Scientist: The target is RimM, a ribosome maturation factor from Alphaproteobacteria. Its site here consists mostly of strands and loops, and the design is a 78-residue minibinder.

Target sequence: MKSIHDKVIVAKFGKVHGVKGNILVHSFLSNKKDIFKYKKFFVEGLHEVNITFTLSSNKILGFIDALKTPQEIKKYVGKSISIKKNNLPKLIKDQYYFNDFIGLEVFVSGVLFGKVADVKNHGAGDYLEVFKGKNEILIPINNDHILNIDIKRKIILNPKYYEI

Starting binder: SKIYKEKLNIDGYEFEYPYDEDTLDAENGIYEITLEDKEGKTTITISGSMAEVINMALAKIRERGKKYKITLEKLPPR

Computed backbone of the complex, before any changes:
């Protein structure tokens, strides 16, 4: 799997919209307006495409001015839209040695949730692998999902995302 | 607003995800991903935006190096 390992899927094309070459965009982002912050986009994670995004009636439209015919535009319907990992929003800025996370107890609202088995970085950035009994739970390492890291002691999760 | 299902095909894997008809946004939430092969089913729980869910699920699937039938279900809030 070449170049796809350095890219993150953020959206997909939906149906063609109107007669001027616009295509509806299904956003996967937590805040869909964040798509306006990125500059280089890749379709199917492979080839770079110059896409102009606009917001219309609370929906995102994409426009690819290199496409001249309806047949060319139709080929993009259903395709994924990706960015390079290095264009992602900033992660936790504090520097930690990730090996210090392995074995830490993980808490939600003061109650033991699980224990860190490993720290991985495939596709979507860094994440914790946590087991809660037999259930494997993947926790992205960022300031939204993790409220606090008390190094060599514990990790506290945001109860917005995690329940006991 | 109405919630519809939409399909995304990536590297031969098909994901079906819920989206809001009015915005076309995929819902944030807690998702259970079931990976099924000849030997049985296993589950992974991922919470967050659909971007986080899809990208972390793909990373885990590629790590295992197997062909799976994938089911993605949003868990109800409780």
């Amino acid at each position: 799997m070449k170049s796809i390992h350095d890219k993150v899927i953020v959206a997909k094309f939906g149906k063609v919209h109107g007669v001027k070459g616009n295509i509806l965009v299904h956003s996967f982002l937590s805040n869909k307006k964040d798509i306006f912050k990125y500059k280089k986009f890749f379709v199917e994670g492979l080839h770079e495409v110059n896409i102009t995004f606009t917001l219309s009636s609370n929906k995102i439209l994409g426009f690819i001015d290199a496409l001249k015919t309806p047949q060319e535009i139709k080929k993009y319907v259903g395709k994924s839209i990706s960015i390079k990992k290095n264009n992602l929003p900033k992660l936790i800025k504090d520097q930690y040695y990730f090996n210090d996370f392995i074995g830490l107890e993980v808490f939600v609202s003061g109650v033991l949730f699980g224990k860190v088995a490993d720290v991985k970085n495939h596709g979507a950035g860094d994440y914790l692998e946590v087991f809660k009994g037999k259930n494997e739970i993947l926790i992205p390492i960022n300031n939204d999902h993790i409220l606090n890291i008390d190094i060599k002691r514990k990790i506290i999760l945001n109860p917005k995302y995690y329940e006991i | 607003s109405k919630i519809y299902k939409e399909k995304l095909n990536i590297d031969g894997y098909e994901f079906e995800y819920p989206y809001d008809e009015d915005t076309l946004d995929a819902e944030n939430g807690i998702y259970e991903i079931t990976l099924e092969d000849k030997e049985g089913k296993t589950t992974i729980t991922i919470s967050g935006s659909m971007a986080e869910v899809i990208n972390m699920a793909l990373a885990k699937i590629r790590e295992r190096g197997k062909k799976y039938k994938i089911t993605l279900e949003k868990l109800p809030p409780r």

How do they meet?

Colleague: The binder's helix lies against target Ile9, Phe28 and Tyr127, and its fourth strand pairs with the target backbone at Glu136 and Leu138. Its first two strands cover target Lys12 and His26. All structures and binding effects here come from computation rather than measurement. Each trial alters the template, meaning the best design so far.

Scientist: The first trial changes binder Leu24 to Phe, Asp25 to Arg and Leu58 to Ile. Is that expected to enhance or reduce affinity?

Colleague: It is expected to reduce it. In the binder's loop, Leu24 rests against target Leu24, His26 and Lys59, whereas Phe meets Asn58 and Lys59. Arg25 gives up a salt bridge to target Lys32 and brings a like charge near it. Helix position 58 only grazes target Ile9 either way. The lost bridge may matter, but no change is isolated.

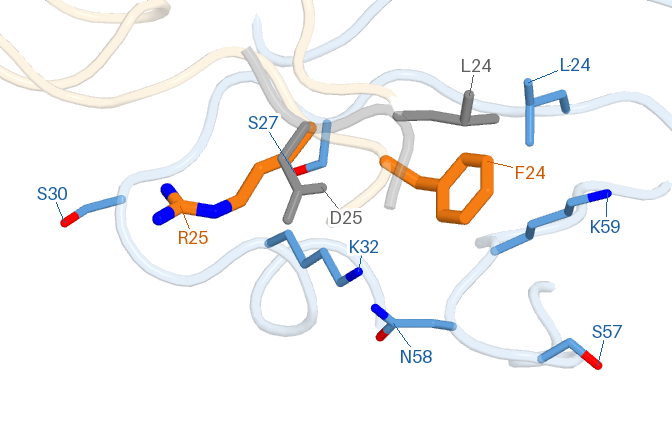
Leu24 to Phe and Asp25 to Arg near target Lys32, Asn58 and Lys59, with old side chains gray, new ones orange and target residues blue. The close-ups each come from a single predicted structure, whose polar contacts are dashed; the text counts only contacts that most of the models share.

Scientist: Suppose I say that binder Leu24 to Asp alone would impair recognition of the target. True?

Colleague: True, and the predicted loss is large. The contacts with target Leu24, His26 and Lys59 disappear, and Asp merely brushes Lys32. A short, charged side chain apparently cannot replace leucine's nonpolar packing, even with lysines nearby.

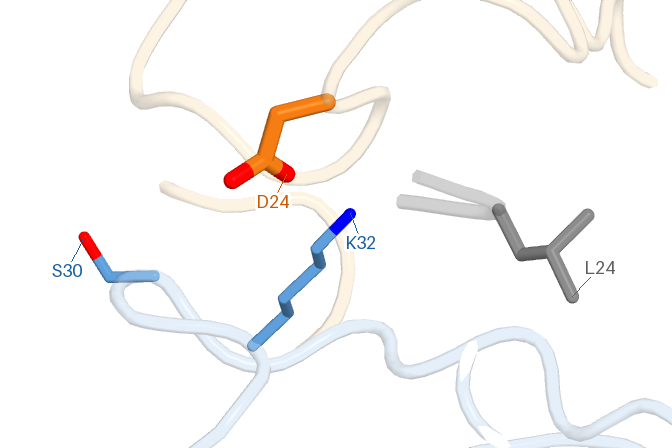
Leu24 to Asp near target Ser30 and Lys32, with the old binder laid onto the new pose.

Scientist: Relative to the template, does Ala26 to Leu make a tighter or a looser binder?

Colleague: Looser, as modelled. This loop alanine touches target Phe28 and forms a backbone hydrogen bond with Ser27. Leucine keeps Phe28 and reaches Lys32, but bonds to Ser30 instead, while binder Tyr17 loses its hydrogen bond to target His26. The extra bulk seems to shift the fit.

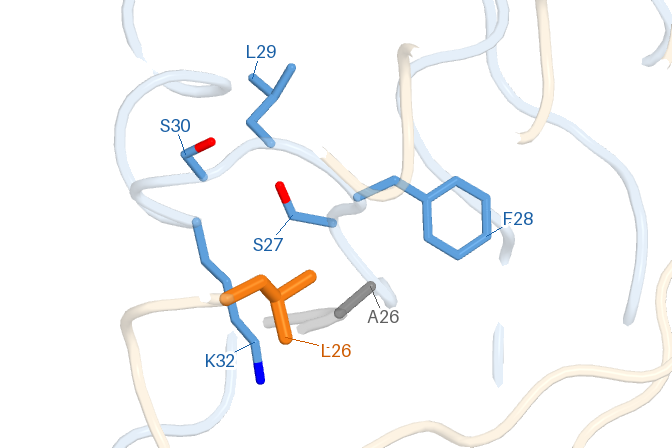
Ala26 to Leu near target Ser27, Phe28, Ser30 and Lys32, with the old binder laid onto the new pose.

Scientist: How does binder Glu6 to Trp change affinity?

Colleague: It is predicted to raise it, so Trp6 joins the template. Glu6, on the first strand, touches target His26 and forms a salt bridge with Lys12. Tryptophan keeps only His26, and binder Leu24 loses its earlier contacts. However, binder Tyr17 gains a hydrogen bond to target Lys12, and binder Tyr19 gains one to the target's Ser27 backbone and meets Lys32. Aromatic packing and better seated tyrosines may outweigh the losses.

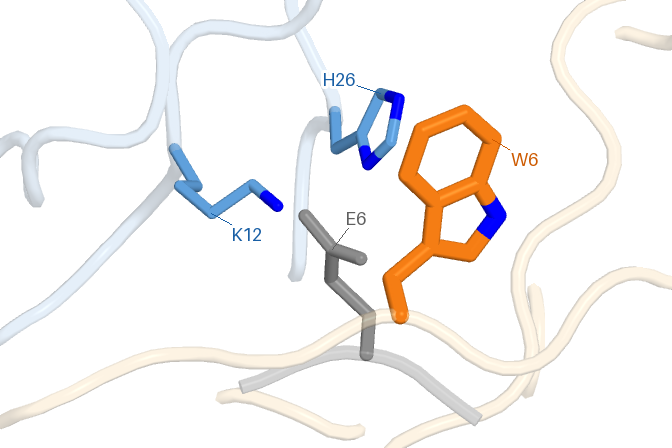
Glu6 to Trp beside target Lys12 and His26.

Scientist: Can you tell me whether binder Ile10 to Gly improves affinity?

Colleague: No, predicted affinity drops sharply. Ile10 reaches from a loop to target Ile9, and with glycine the binder cannot be placed reliably. Removing a hydrophobic contact and making the loop more flexible could both contribute.

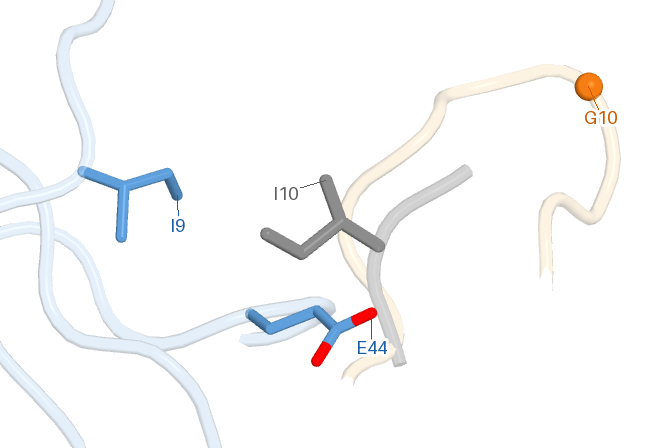
Ile10 to Gly near target Ile9 and Glu44, with the variant laid onto the earlier pose.

Scientist: Would a binder with Tyr17 to Phe, Met50 to Tyr and Glu52 to Lys outcompete the template?

Colleague: No, it is expected to lose badly, and its position on the target is uncertain. In the template, strand residue Tyr17 hydrogen-bonds to target Lys12 and His26, which a phenylalanine side chain cannot do. On the helix, Met50 lies against target Phe28 and Glu52 bonds to target Asn142. The missing hydroxyl, added bulk or reversed charge could each be responsible.

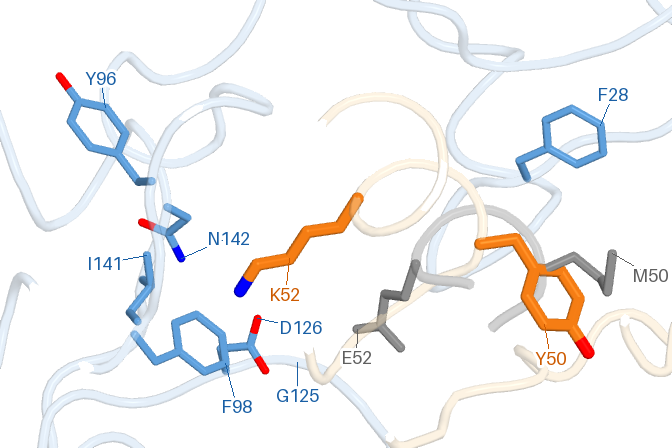
Glu52 to Lys and Met50 to Tyr, with target Phe28, Asp126 and Asn142.

Scientist: Are binder Asn9 to Asp, Ser47 to Thr and Met50 to Leu together expected to enhance or reduce affinity?

Colleague: They are expected to enhance it, and all three enter the template. Loop residue Asn9 has no steady partner, while Asp touches target Glu44 despite their like charges. On the fourth strand, Thr47 trades a backbone hydrogen bond with target His145 for contact with Tyr161 and Tyr162, whose rings may suit its methyl group. Leu50 stays against target Phe28 but loses the backbone bond. Binder Trp6 also moves from target His26 to Ile9 and Lys12. No single change can take the credit.

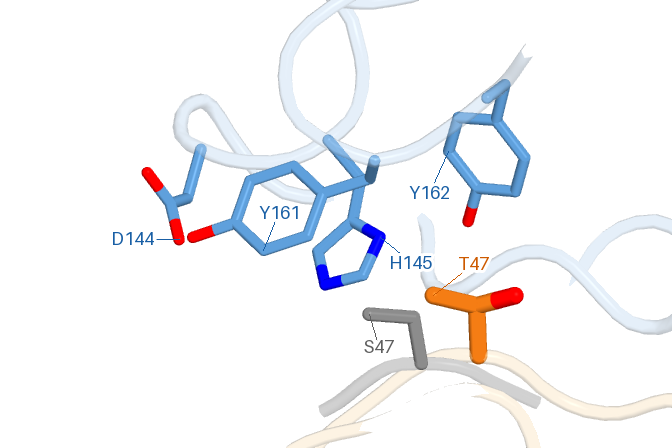
Ser47 to Thr near target His145, Tyr161 and Tyr162.

Scientist: Binder Glu21 to Ile would impair recognition. True?

Colleague: True, severely so in the prediction. This loop glutamate touches target His26 and hydrogen-bonds to it. Isoleucine keeps the touch without the bond, and binder Tyr4 and Trp6 lose contacts too. The polar link probably helps position this side of the binder.

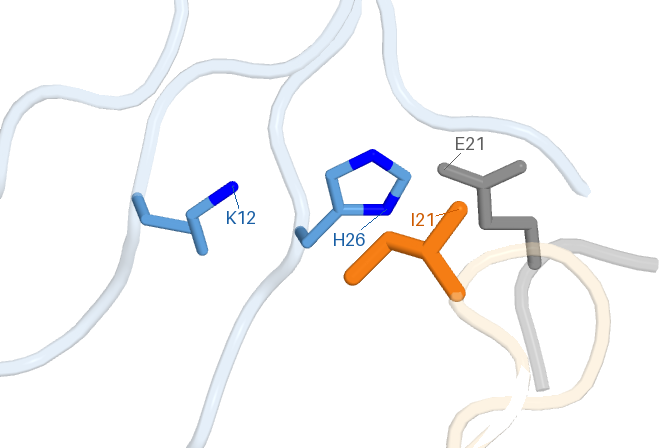
Glu21 to Ile near target Lys12 and His26, with the old binder laid onto the new pose.

Scientist: Is the binder tighter or looser than the template with Glu63 to Asp?

Colleague: Much looser, as computed. Glu63 extends from the helix to form a salt bridge with target Lys120, although target Glu129 is close. Aspartate has the same charge but is one carbon shorter and makes no lasting contact, which suggests that reach matters here.

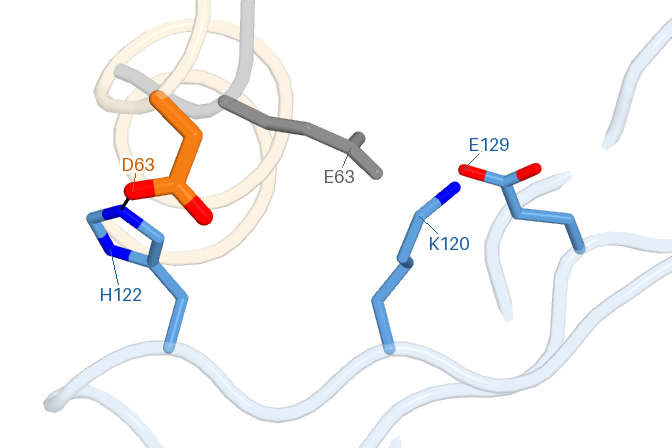
Glu63 to Asp near target Lys120, His122 and Glu129.

Scientist: What does binder Ile44 to Leu do to affinity?

Colleague: It leaves predicted affinity about unchanged, and the template keeps Ile44. This fourth-strand residue touches target Leu138, while leucine has no consistent partner. That contact may be dispensable because binder Ile46 and Met56 also cover Leu138.

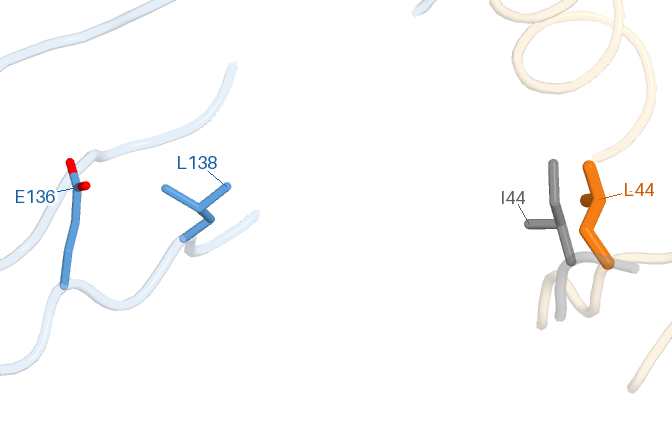
Ile44 to Leu beside target Glu136 and Leu138.

Scientist: Does binder Ala59 to Gly improve affinity?

Colleague: No, modelled affinity falls steeply, and no dependable binding arrangement emerges. Ala59 sits on the helix against target His122 and Tyr127. Glycine removes its methyl group and tends to destabilize helices, so either effect may be at work.

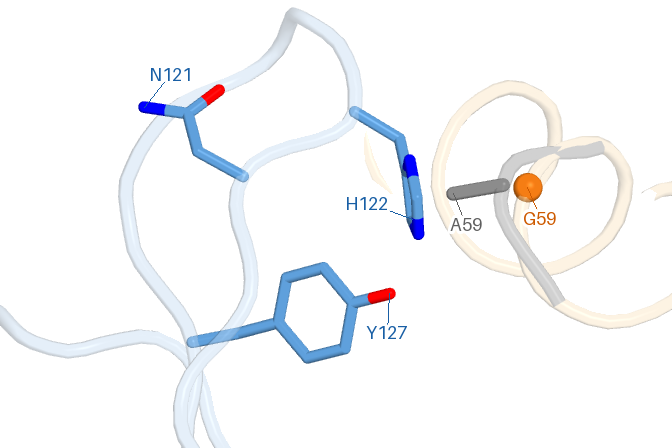
Ala59 to Gly near target His122 and Tyr127.

Scientist: Would a binder with Asp9 to Ala outcompete the template?

Colleague: No, it is predicted to lose. Alanine removes the like charge beside target Glu44, which might seem helpful, but it scarcely reaches that residue, and binder Asn28 loses contact with target Ser30. Reduced packing may contribute, though the contacts do not fully explain the result.

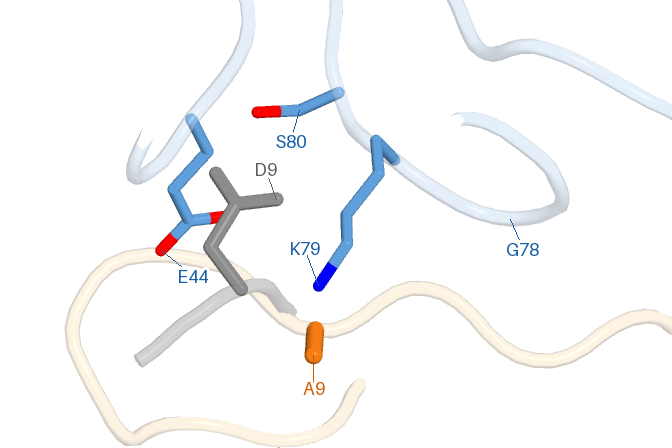
Asp9 to Ala near target Glu44, Lys79 and Ser80.

Scientist: Should we expect binder Leu8 to Phe, Tyr19 to Gln and Leu50 to Pro to enhance or reduce affinity?

Colleague: A large reduction is expected, with no trustworthy placement of the binder. In the template's strands, Leu8 meets target Ile9, while Tyr19 lies against target His26 and Lys32 and bonds to the Ser27 backbone. Phenylalanine adds bulk, glutamine removes a ring, and proline constrains the backbone where the helix meets target Phe28. Their effects cannot be separated.

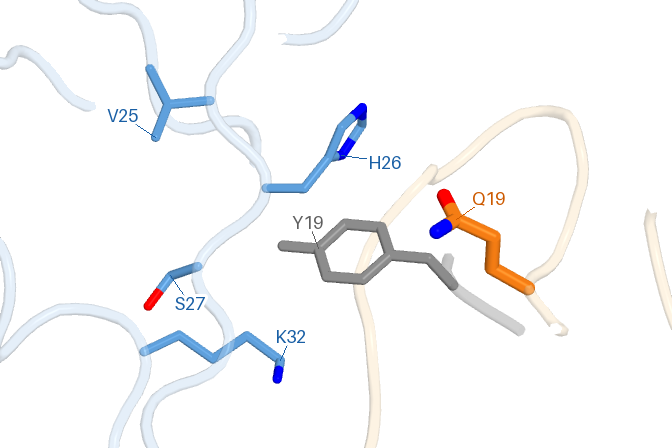
Tyr19 to Gln near target His26, Ser27 and Lys32.

Scientist: Binder Asp9 to Lys, Glu21 to Leu and Leu50 to Trp would impair recognition. Is that true?

Colleague: Yes, predicted recognition is far poorer, and the binding geometry is unclear. Lysine reverses the charge beside target Glu44, and tryptophan may crowd target Phe28. Leucine at 21, like isoleucine earlier, cannot supply the side-chain hydrogen bond to target His26, making it a plausible contributor.

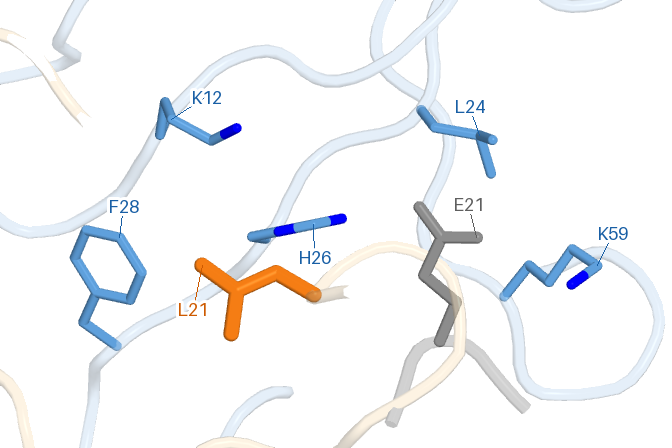
Glu21 to Leu near target Lys12, His26 and Lys59, with the variant laid onto the earlier pose.

Scientist: Compared with the template, does binder Thr23 to Ile give tighter or looser binding?

Colleague: Looser, by prediction. Both residues bond to target Lys32 through the loop backbone. Binder Asp25 loses its own bond to that lysine, yet other links appear, including a salt bridge from binder Glu21 to target Lys59. The loop seems to rearrange, but the contacts give no clear cause.

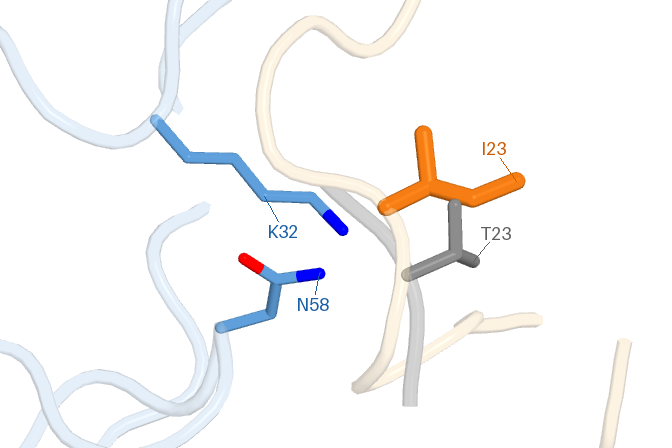
Thr23 to Ile near target Lys32 and Asn58.

Scientist: How does binder Arg78 to Gln affect affinity?

Colleague: Computed affinity stays about the same, so Arg78 remains. This terminal residue forms a salt bridge with target Glu163, and glutamine keeps the contact without the charge. A bridge between two chain ends may be too mobile to add much.

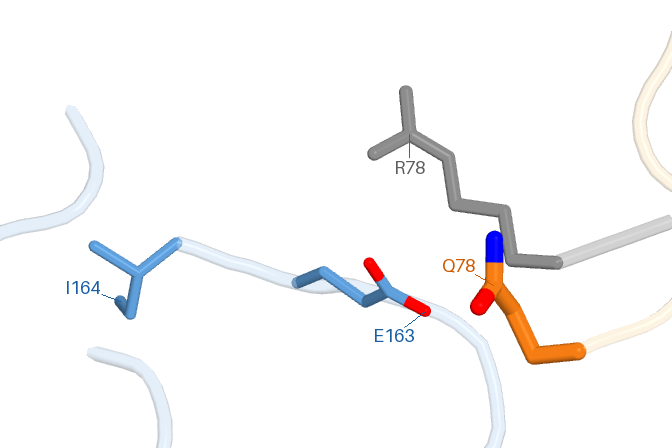
Arg78 to Gln beside target Glu163 and Ile164.

Scientist: Can you tell me whether binder Leu8 to Phe, Ile46 to Val and Leu58 to Phe improve affinity?

Colleague: No, a large drop is predicted. Phe8 leaves target Ile9 and only skims Ser80, while binder Trp6 also loses Ile9. Val46 still meets target Leu138, and Phe58 loses leucine's faint contact with Ile9. The larger rings may disturb packing around that target residue, though no change is tested alone.

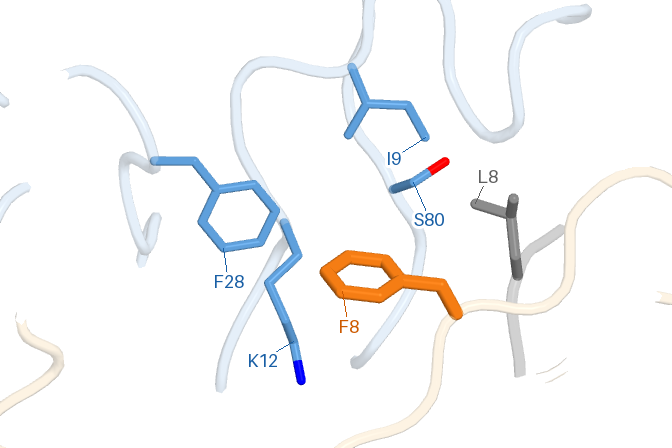
Leu8 to Phe near target Ile9, Lys12, Phe28 and Ser80.

Scientist: Which design is best overall?

Colleague: The one carrying Glu6 to Trp, Asn9 to Asp, Ser47 to Thr and Met50 to Leu. It is predicted to bind far better than the start, with a confidently modelled interface.

Its sequence is: SKIYKWKLDIDGYEFEYPYDEDTLDAENGIYEITLEDKEGKTTITITGSLAEVINMALAKIRERGKKYKITLEKLPPR

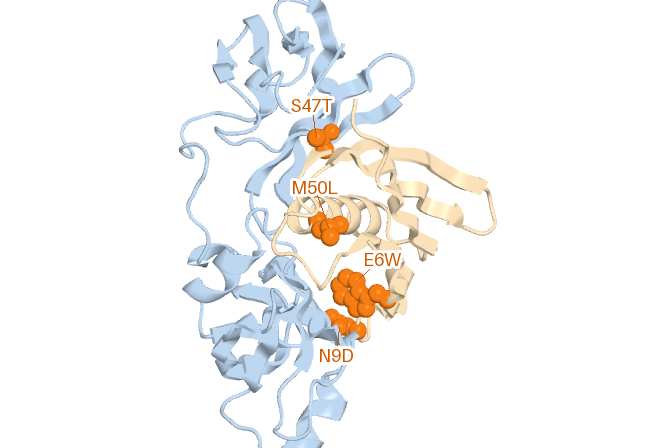
The final complex, with the target pale blue, the binder pale orange and side chains that differ from the start as orange spheres.

Scientist: What does this target want from a binder?

Colleague: The predictions favor aromatic and aliphatic cover over target Ile9, Lys12, His26 and Phe28, supplied by binder Trp6, Leu8, Tyr17, Tyr19 and Leu50. The best design also retains strand pairing at target Glu136 and Leu138, with binder Thr47 against target Tyr161 and Tyr162. Single changes support the binder's Trp6, hydrophobic Ile10 and Leu24, small Ala26 and Ala59, and polar Asp9 and Thr23. They also favor glutamate at binder positions 21 and 63, to reach target His26 and Lys120 respectively.

Binder positions 44 and 78 tolerate the replacements tried. The predictions argue against glycine at 10 or 59, aspartate at 24 or 63, added bulk at 26 and a nonpolar residue at 21. Phenylalanine at 8 and aromatics or proline at 50 also look risky, although that evidence comes only from combined changes.